Our target is mannan-binding lectin from Gadoidei, possibly a single domain of it: MNKNSISTNEEMLHGEFLKSLNGNYRAVFQIDSNLVIYGTTALWHTDTAQTTGVRLVLQDDGNLVMVTHKKSIVWNTETKDKQVSQRMRLTLTDAGYLEITRDGEKIWTSENSKGTKP

Our starting binder is a nanobody, numbered sequentially along its chain: EVQLVESGGGLVQPGGSLRLSCAASGRTSSISAMAWFRQAPGQEREFVAGIIYLIDMTLYADSVRGRFTNSRDNSKNTLYLQMNSLRAEDTAVYYCAAQVNGLRGLKDQPNVFDYWGQGTLVTVSS

The two are predicted to dock like this:
């Protein structure tokens, strides 16, 4: 894959990754279920290695969730809103972080969050 | 099955250089990442440098960044570690390791590597 983002209700499966437009960064959903941003080092991760998470979903309620086969949440950004949006986007930026936008407004970044394991 | 054979270790003075090689053979198309680890006497194995083939990225431990360079020769399935500005604390047995069939991380858990070489000794001593 060579895209830098996913959109509303799209998902990443094991081994899939986002690539920043400048080519310097990768956000990888690994087969050990960790989500890791790589640059010259591992810059950020969800600390979900060896959990049973199998898909990462950007939901239309604004939440980014990592879920098991049985839809249990192993990690999320806690960005759920009461109103749904069809204009969600998760982007790996050229500065090497993930950000979530809802209707064009930034609502979360990996620069100041590790997310939450419930 | 993959086989890994290291070479290039030896005795070198502080400030010197060495180049280690790791030749991979067997089912090399299944390799997702390769890495160098090192182990000094009485210490746990520690990550030194790695290449993640899936995403075409090279990673280094902080202790070697700027001094060591990891590279590969795809036509020979060989991983190289160029070690410059060597210090006494770099003395260790250096191991080549490979992950196959997907990425599981490089430095947190050495047991996520499926195949290991025999090791090559590097001694940095005046």
């Amino acid at each position: 894959m060579n895209k830098n983002s996913i959109s509303t209700n799209e998902e990443m499966l094991h081994g899939e990754f986002l690539k920043s437009l400048n080519g310097n960064y990768r956000a990888v959903f690994q087969i050990d279920s960790n989500l890791v941003i790589y640059g010259t080092t591992a810059l950020w991760h969800t600390d979900t290695a060896q959990t049973t998470g199998v898909r990462l979903v950007l939901q239309d309620d604004g939440n980014l969730v990592m879920v098991t086969h049985k839809k249990s949440i192993v990690w999320n950004t806690e960005t759920k809103d009461k109103q749904v949006s069809q204009r969600m986007r998760l982007t790996l930026t050229d500065a090497g972080y993930l950000e979530i936008t809802r209707d064009g407004e930034k609502i979360w970044t990996s620069e100041n969050s590790k997310g939450t394991k419930p | 099955e993959v086989q890994l054979v290291e070479s290039g270790g030896g005795l070198v003075q502080p400030g010197g250089s060495l180049r280690l090689s790791c030749a991979a053979s067997g089912r090399t198309s299944s390799i997702s990442a390769m890495a160098w680890f090192r182990q000094a006497p009485g210490q746990e194995r520690e990550f030194v440098a790695g290449i993640i083939y899936l995403i075409d990225m090279t990673l280094y431990a902080d202790s070697v960044r700027g001094r060591f360079t990891n590279s590969r020769d795809n036509s020979k399935n060989t991983l190289y570690l160029q070690m410059n500005s060597l210090r006494a604390e770099d003395t260790a047995v250096y191991y080549c390791a490979a992950q196959v069939n997907g990425l599981r991380g490089l430095k947190d858990q050495p047991n996520v590597f499926d195949y290991w070489g025999q090791g090559t000794l590097v001694t940095v001593s005046s």

The structures here are computed, and every effect on binding is a prediction drawn from a modelled interface, not a measurement.

We begin with L103F. The binder's Leu103, in CDR3, rests against the target's Gln30 and Tyr38 and makes a backbone-to-backbone hydrogen bond with its Ile31. In the prediction, this variant looks neither better nor worse than the starting binder. Phenylalanine keeps the same contacts, so the site seems to accept a larger hydrophobic side chain without rewarding it. We keep leucine.

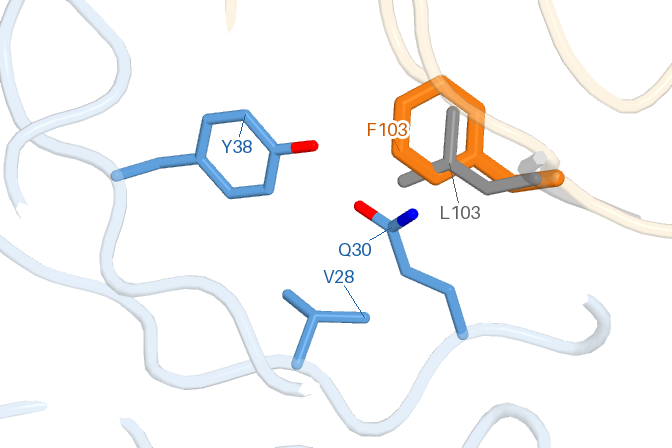
L103F beside the target's Val28, Gln30 and Tyr38, with the old side chain gray, the new one orange and target residues blue. These views use one predicted model apiece and draw its polar contacts as dashes; a bond that most other predictions lack is treated as absent in the text.

Next is Q109H, at a CDR3 glutamine with no lasting contact with the target. Here's the deal: it is predicted to bind about the same. Histidine finds no steady partner either. The binder's Arg65 gains a hydrogen bond to the backbone of the target's Thr40, but with no evident benefit, and we leave the edit behind.

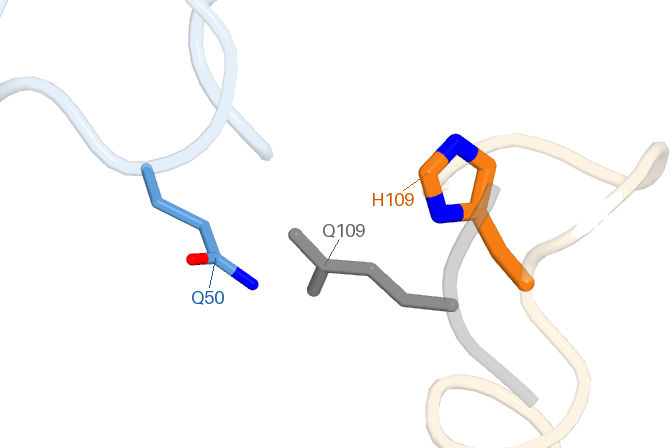
Q109H, shown with the target's Gln50.

Now take that same unengaged glutamine and make Q109E. The predicted strength of binding grows. Glutamate makes no steady contact itself, but the interface shifts. The binder's Asp56 gains a backbone hydrogen bond to the target's Arg26, while its Met57 and Leu59 reach the target's Tyr38 and Thr40, respectively. Meanwhile, binder Leu54 loosens from target Phe17, and binder Leu103 from target Tyr38. Since histidine made no difference, the negative charge may matter, though the effect appears indirect. This becomes the best design so far.

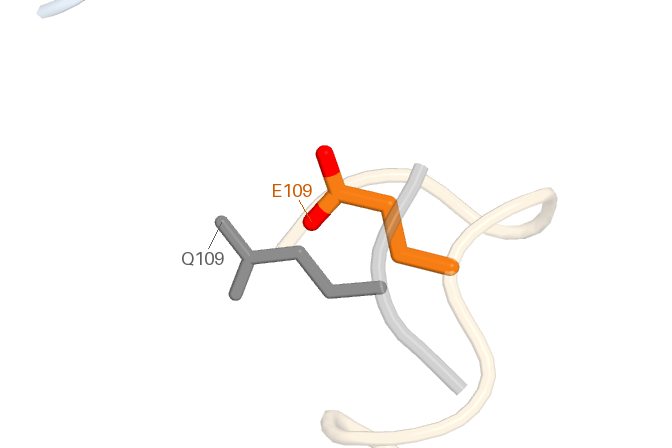
Q109E, with the old binder laid onto the new pose and no target residue close enough to draw.

The next candidate is D56Q+G102D. The binder's Asp56, in CDR2, bonds through its backbone to the target's Arg26, and Gly102, in CDR3, just grazes the target's Ile31. Swapped into the best design so far, the pair severely impairs predicted binding. No reliable pose emerges, so we have no new contacts to read. Losing an acid near an arginine could hurt, as could restricting a flexible glycine, but we can't separate the two.

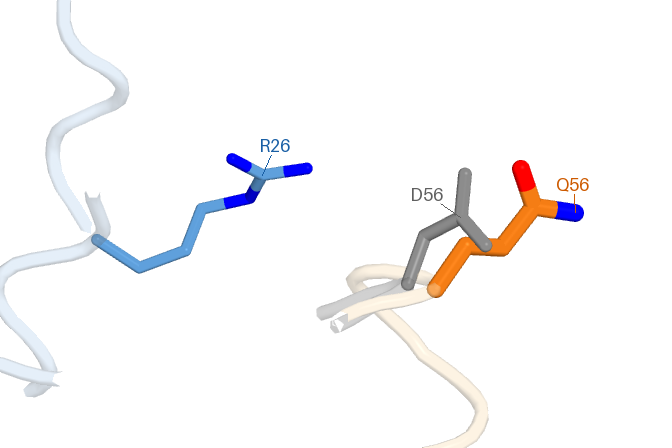
D56Q near the target's Arg26, with the variant laid onto the earlier design's pose.

Consider I55Q. The binder's Ile55, in CDR2, nestles among the target's Phe17, Arg26, Val28 and Tyr38, and its backbone hydrogen-bonds to that arginine. This variant looks like a far worse binder in the model, which cannot place it with confidence. A polar amide is probably a poor substitute for branched hydrocarbon on this largely hydrophobic patch. Isoleucine stays.

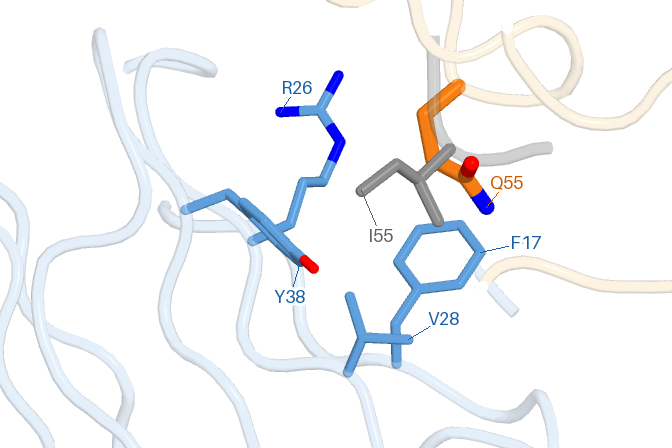
I55Q laid onto the earlier design's pose, among the target's Phe17, Arg26, Val28 and Tyr38.

Back in CDR3, we have K107E, where the lysine lies against the target's Tyr38. The story with this one is that it is predicted to bind far better. Glutamate settles against the target's Thr41 and Ala42 and hydrogen-bonds to the Ala42 backbone, although the binder's Met57 loses touch with target Tyr38. A carboxylate can accept a hydrogen bond from a backbone amide, which lysine's side chain cannot, and that plausibly anchors CDR3 to this target loop. We carry K107E forward with Q109E.

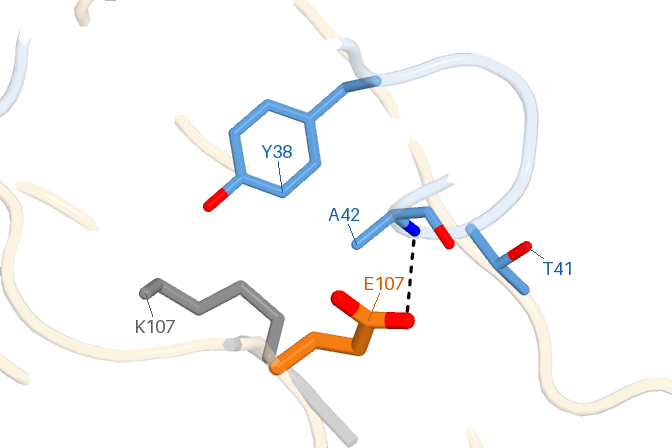
K107E with the target's Tyr38, Thr41 and Ala42.

What about L54F? The binder's Leu54, in CDR2, only brushes the target's Gly15 and Phe17. For this variant, the computed strength of binding shrinks sharply. The ring skims those same residues and the target's Val28, while the binder's Ile55 loses contact with target Tyr38. The extra bulk may disturb its well-seated neighbor without finding a snug fit of its own. We keep leucine.

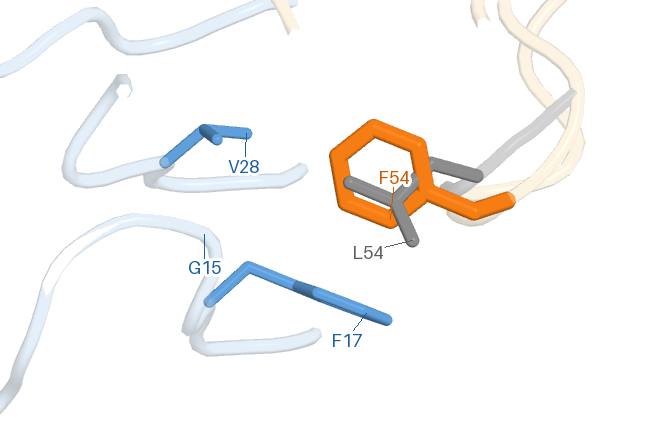
L54F with the target's Gly15, Phe17 and Val28.

Then comes I55L+G105Y. The binder's Ile55 sits on the patch we just saw, and Gly105, in CDR3, makes backbone hydrogen bonds to the target's Gln30, Asp32 and Tyr38. Put into the best design so far, these edits greatly weaken modelled binding. Leucine keeps the isoleucine's contacts except for target Tyr38. The new tyrosine leans on the target's Val36 and Ala42, but of the glycine's bonds it keeps only the one to Asp32.

Elsewhere, binder Met57 regains target Tyr38, but the binder's Asp56, Leu106 and Glu107 lose their links to the target's Arg26, Val36 and Thr41, respectively. Glycine probably lets the backbone approach closely, and isoleucine's shape may matter too, though neither edit is tested alone.

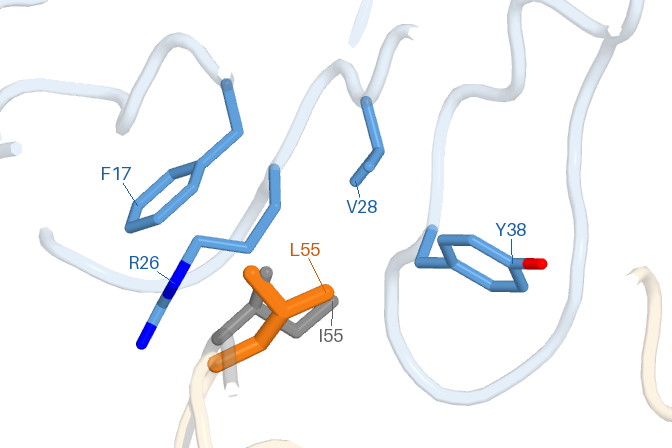
I55L among the target's Phe17, Arg26, Val28 and Tyr38.

Both edits in L54R+L59Y fall in CDR2. The binder's Leu54 lightly touches the target's Gly15 and Phe17, while Leu59 lies against its Tyr38, Thr40 and Thr41. This candidate looks like a much poorer binder, with no dependable predicted pose. A charge beside the hydrophobic patch or a large ring against the target's loop could be responsible. We take neither edit.

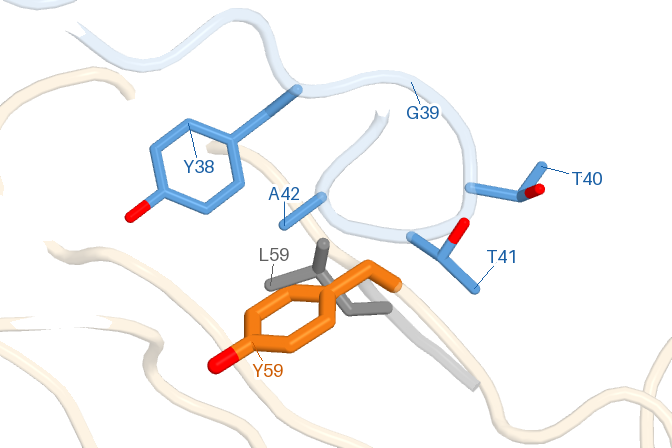
L59Y beside the target's Tyr38, Gly39, Thr40, Thr41 and Ala42.

Now I52T+L59E. The binder's Ile52, also in CDR2, touches the target's Tyr38, which Leu59 contacts along with the two threonines. Here's how it comes out: predicted binding is far worse, and the model finds no convincing placement. Both edits put polar groups where hydrocarbon covered an aromatic ring, a likely cost that we can't assign to either one.

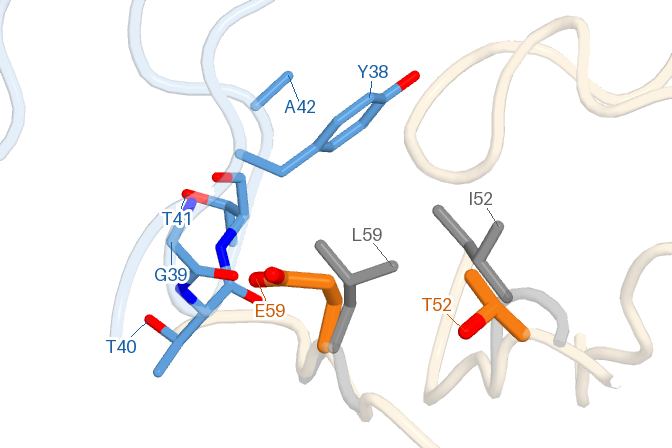
I52T+L59E laid onto the earlier design's pose, beside target residues Tyr38 through Ala42.

In I55R+L59I, we change the binder's Ile55, on the patch around target Phe17 and Val28, and its Leu59, against target Tyr38, Thr40 and Thr41. The expected strength of binding falls steeply, and the pose is again uncertain. Arginine would bring a positive charge onto a hydrophobic surface and close to the target's Arg26. That makes it the natural suspect, but the altered branching at position 59 could also contribute.

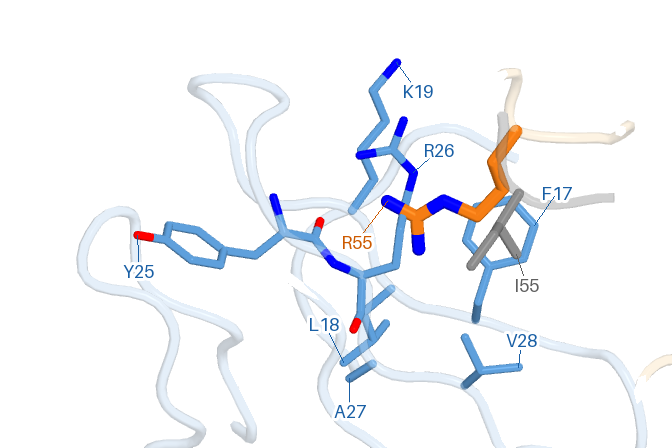
I55R laid onto the earlier design's pose, with target residues including Phe17, Arg26 and Val28.

L59N changes only that leucine, with its contacts to the target's Tyr38, Thr40 and Thr41. Swapped in, it badly impairs predicted binding. Asparagine holds on to Thr40 alone, and a new contact between binder Leu106 and target Ala42 doesn't compensate. The two side chains are similar in size, so leucine's hydrophobic surface is probably what counts, perhaps along with its particular shape. Leucine stays.

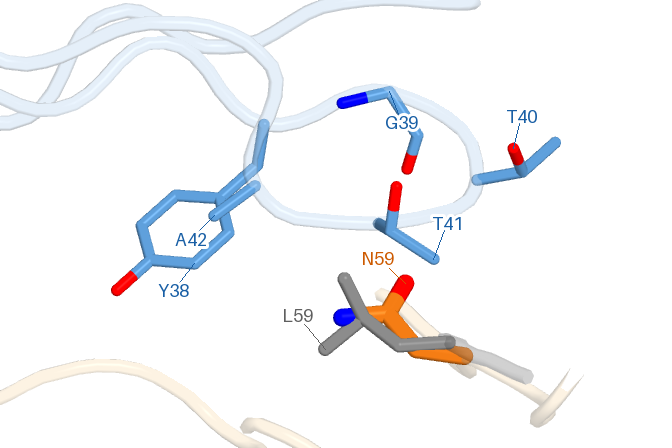
L59N beside target residues Tyr38 through Ala42.

Over in CDR1, S32A removes the hydroxyl from a serine that has no steady contact with the target. The variant looks like a far worse binder in the prediction. Alanine makes no steady contact either, yet the binder's Gly105 loses its backbone bonds to the target's Gln30, Asp32 and Tyr38. The serine may help hold CDR3 in shape, though the contacts don't show how. We retain it.

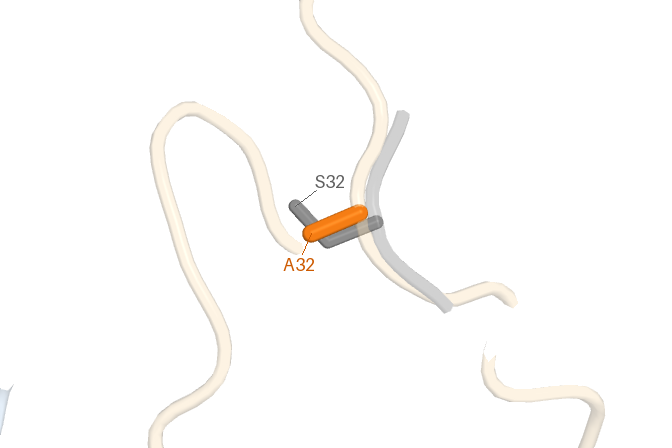
S32A, with no target residue close enough to draw.

Our next candidate is Y53F+F113Y, which removes a hydroxyl in CDR2 and adds one in CDR3. Neither original residue steadily touches the target. So here's the deal with this pair: it is predicted to bind better. The new rings also make no lasting contact, while the binder's framework Arg65 gains a hydrogen bond to the target's Thr40. A related bond appeared with Q109H to no benefit, so the contacts don't fully explain the gain, and we can't credit either edit alone. Both join the best design so far.

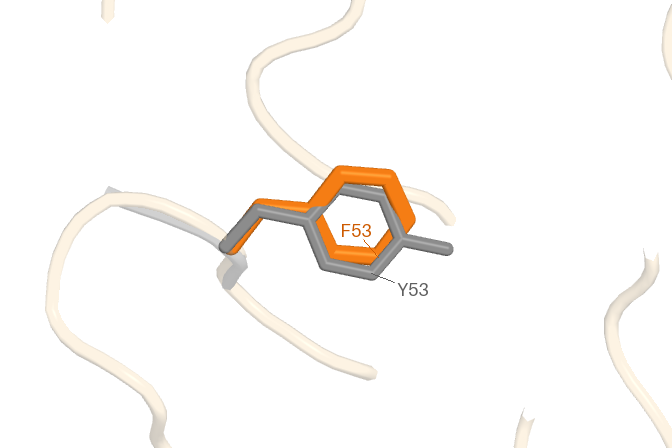
Y53F, with no target residue near enough to be shown.

Turn to L103T+L106Y, in CDR3. The binder's Leu103 touches the target's Gln30 and Tyr38 and bonds to the backbone of its Ile31, while Leu106 rests on the target's Val36 and His45. The predicted strength of binding drops a long way. Threonine keeps Gln30 and the backbone bond but loses Tyr38. The new tyrosine gives up Val36, contacts the target's Tyr38, Ala42 and His45, and hydrogen-bonds to that histidine. Meanwhile, the bonds from binder Asp56 to target Arg26 and from binder Glu107 to target Ala42 disappear. The ring may crowd Glu107, or threonine may offer too little hydrophobic surface. We keep both leucines.

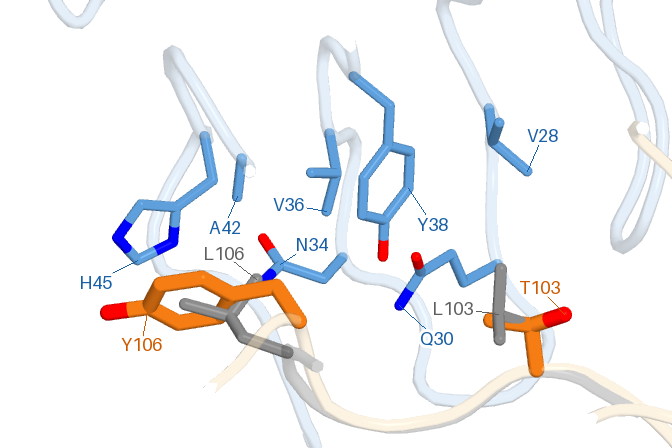
L103T+L106Y, with target residues including Gln30, Val36, Tyr38, Ala42 and His45.

With G102V, we replace the CDR3 glycine that grazes the target's Ile31. Introduced into the best design so far, it strongly reduces predicted binding. Valine touches the target's Asp32, but binder Leu103 loses its backbone bond to target Ile31, and binder Arg104 loses its contact with the same residue. The loop probably needs glycine's small size or backbone freedom here, which would also fit the earlier result with D56Q+G102D.

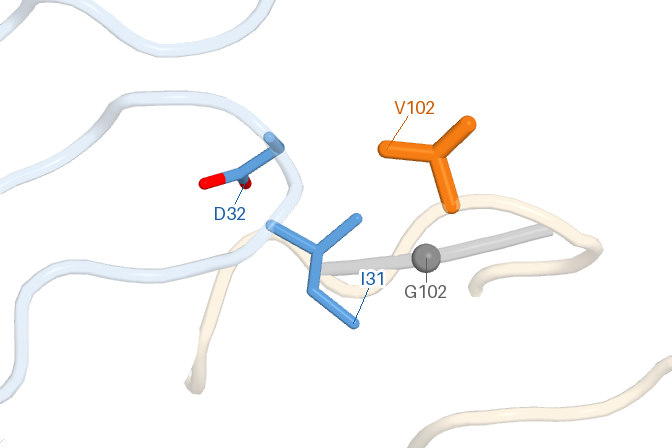
G102V near the target's Ile31 and Asp32, with the old binder laid onto the new pose.

The best design overall is therefore Y53F+K107E+Q109E+F113Y. It has a confidently modelled interface and is predicted to bind far better than the start.

Here is its sequence: EVQLVESGGGLVQPGGSLRLSCAASGRTSSISAMAWFRQAPGQEREFVAGIIFLIDMTLYADSVRGRFTNSRDNSKNTLYLQMNSLRAEDTAVYYCAAQVNGLRGLEDEPNVYDYWGQGTLVTVSS

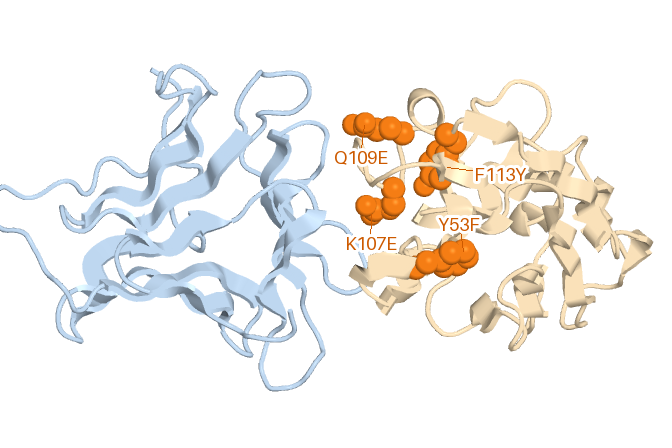
The whole final complex, with the target pale blue, the binder pale orange and the side chains that differ from the start as orange spheres.

So what does this target want? In CDR2, the predictions favor aliphatic side chains: Ile55 on the target's Phe17, Arg26, Val28 and Tyr38, and Leu59 on its Tyr38, Thr40 and Thr41. The binder's Ile52, Asp56 and Met57 fill out that surface, and its framework Tyr60 and Arg65 hydrogen-bond to target Thr40.

In CDR3, they favor glycines at 102 and 105, apparently so the backbone can bond to the target's Gln30, Ile31, Asp32 and Tyr38. They accept leucine or phenylalanine at 103, retain Leu106 against target Val36 and His45, and strongly favor Glu107 reaching the backbone of target Ala42. Away from direct contact, they prefer the binder's Ser32, Glu109, and Phe53 together with Tyr113.

They argue against polar replacements at binder positions 55 and 59, extra bulk at 54, and side chains on those two glycines. Above all, they disfavor new contacts that come at the expense of the existing backbone hydrogen bonds.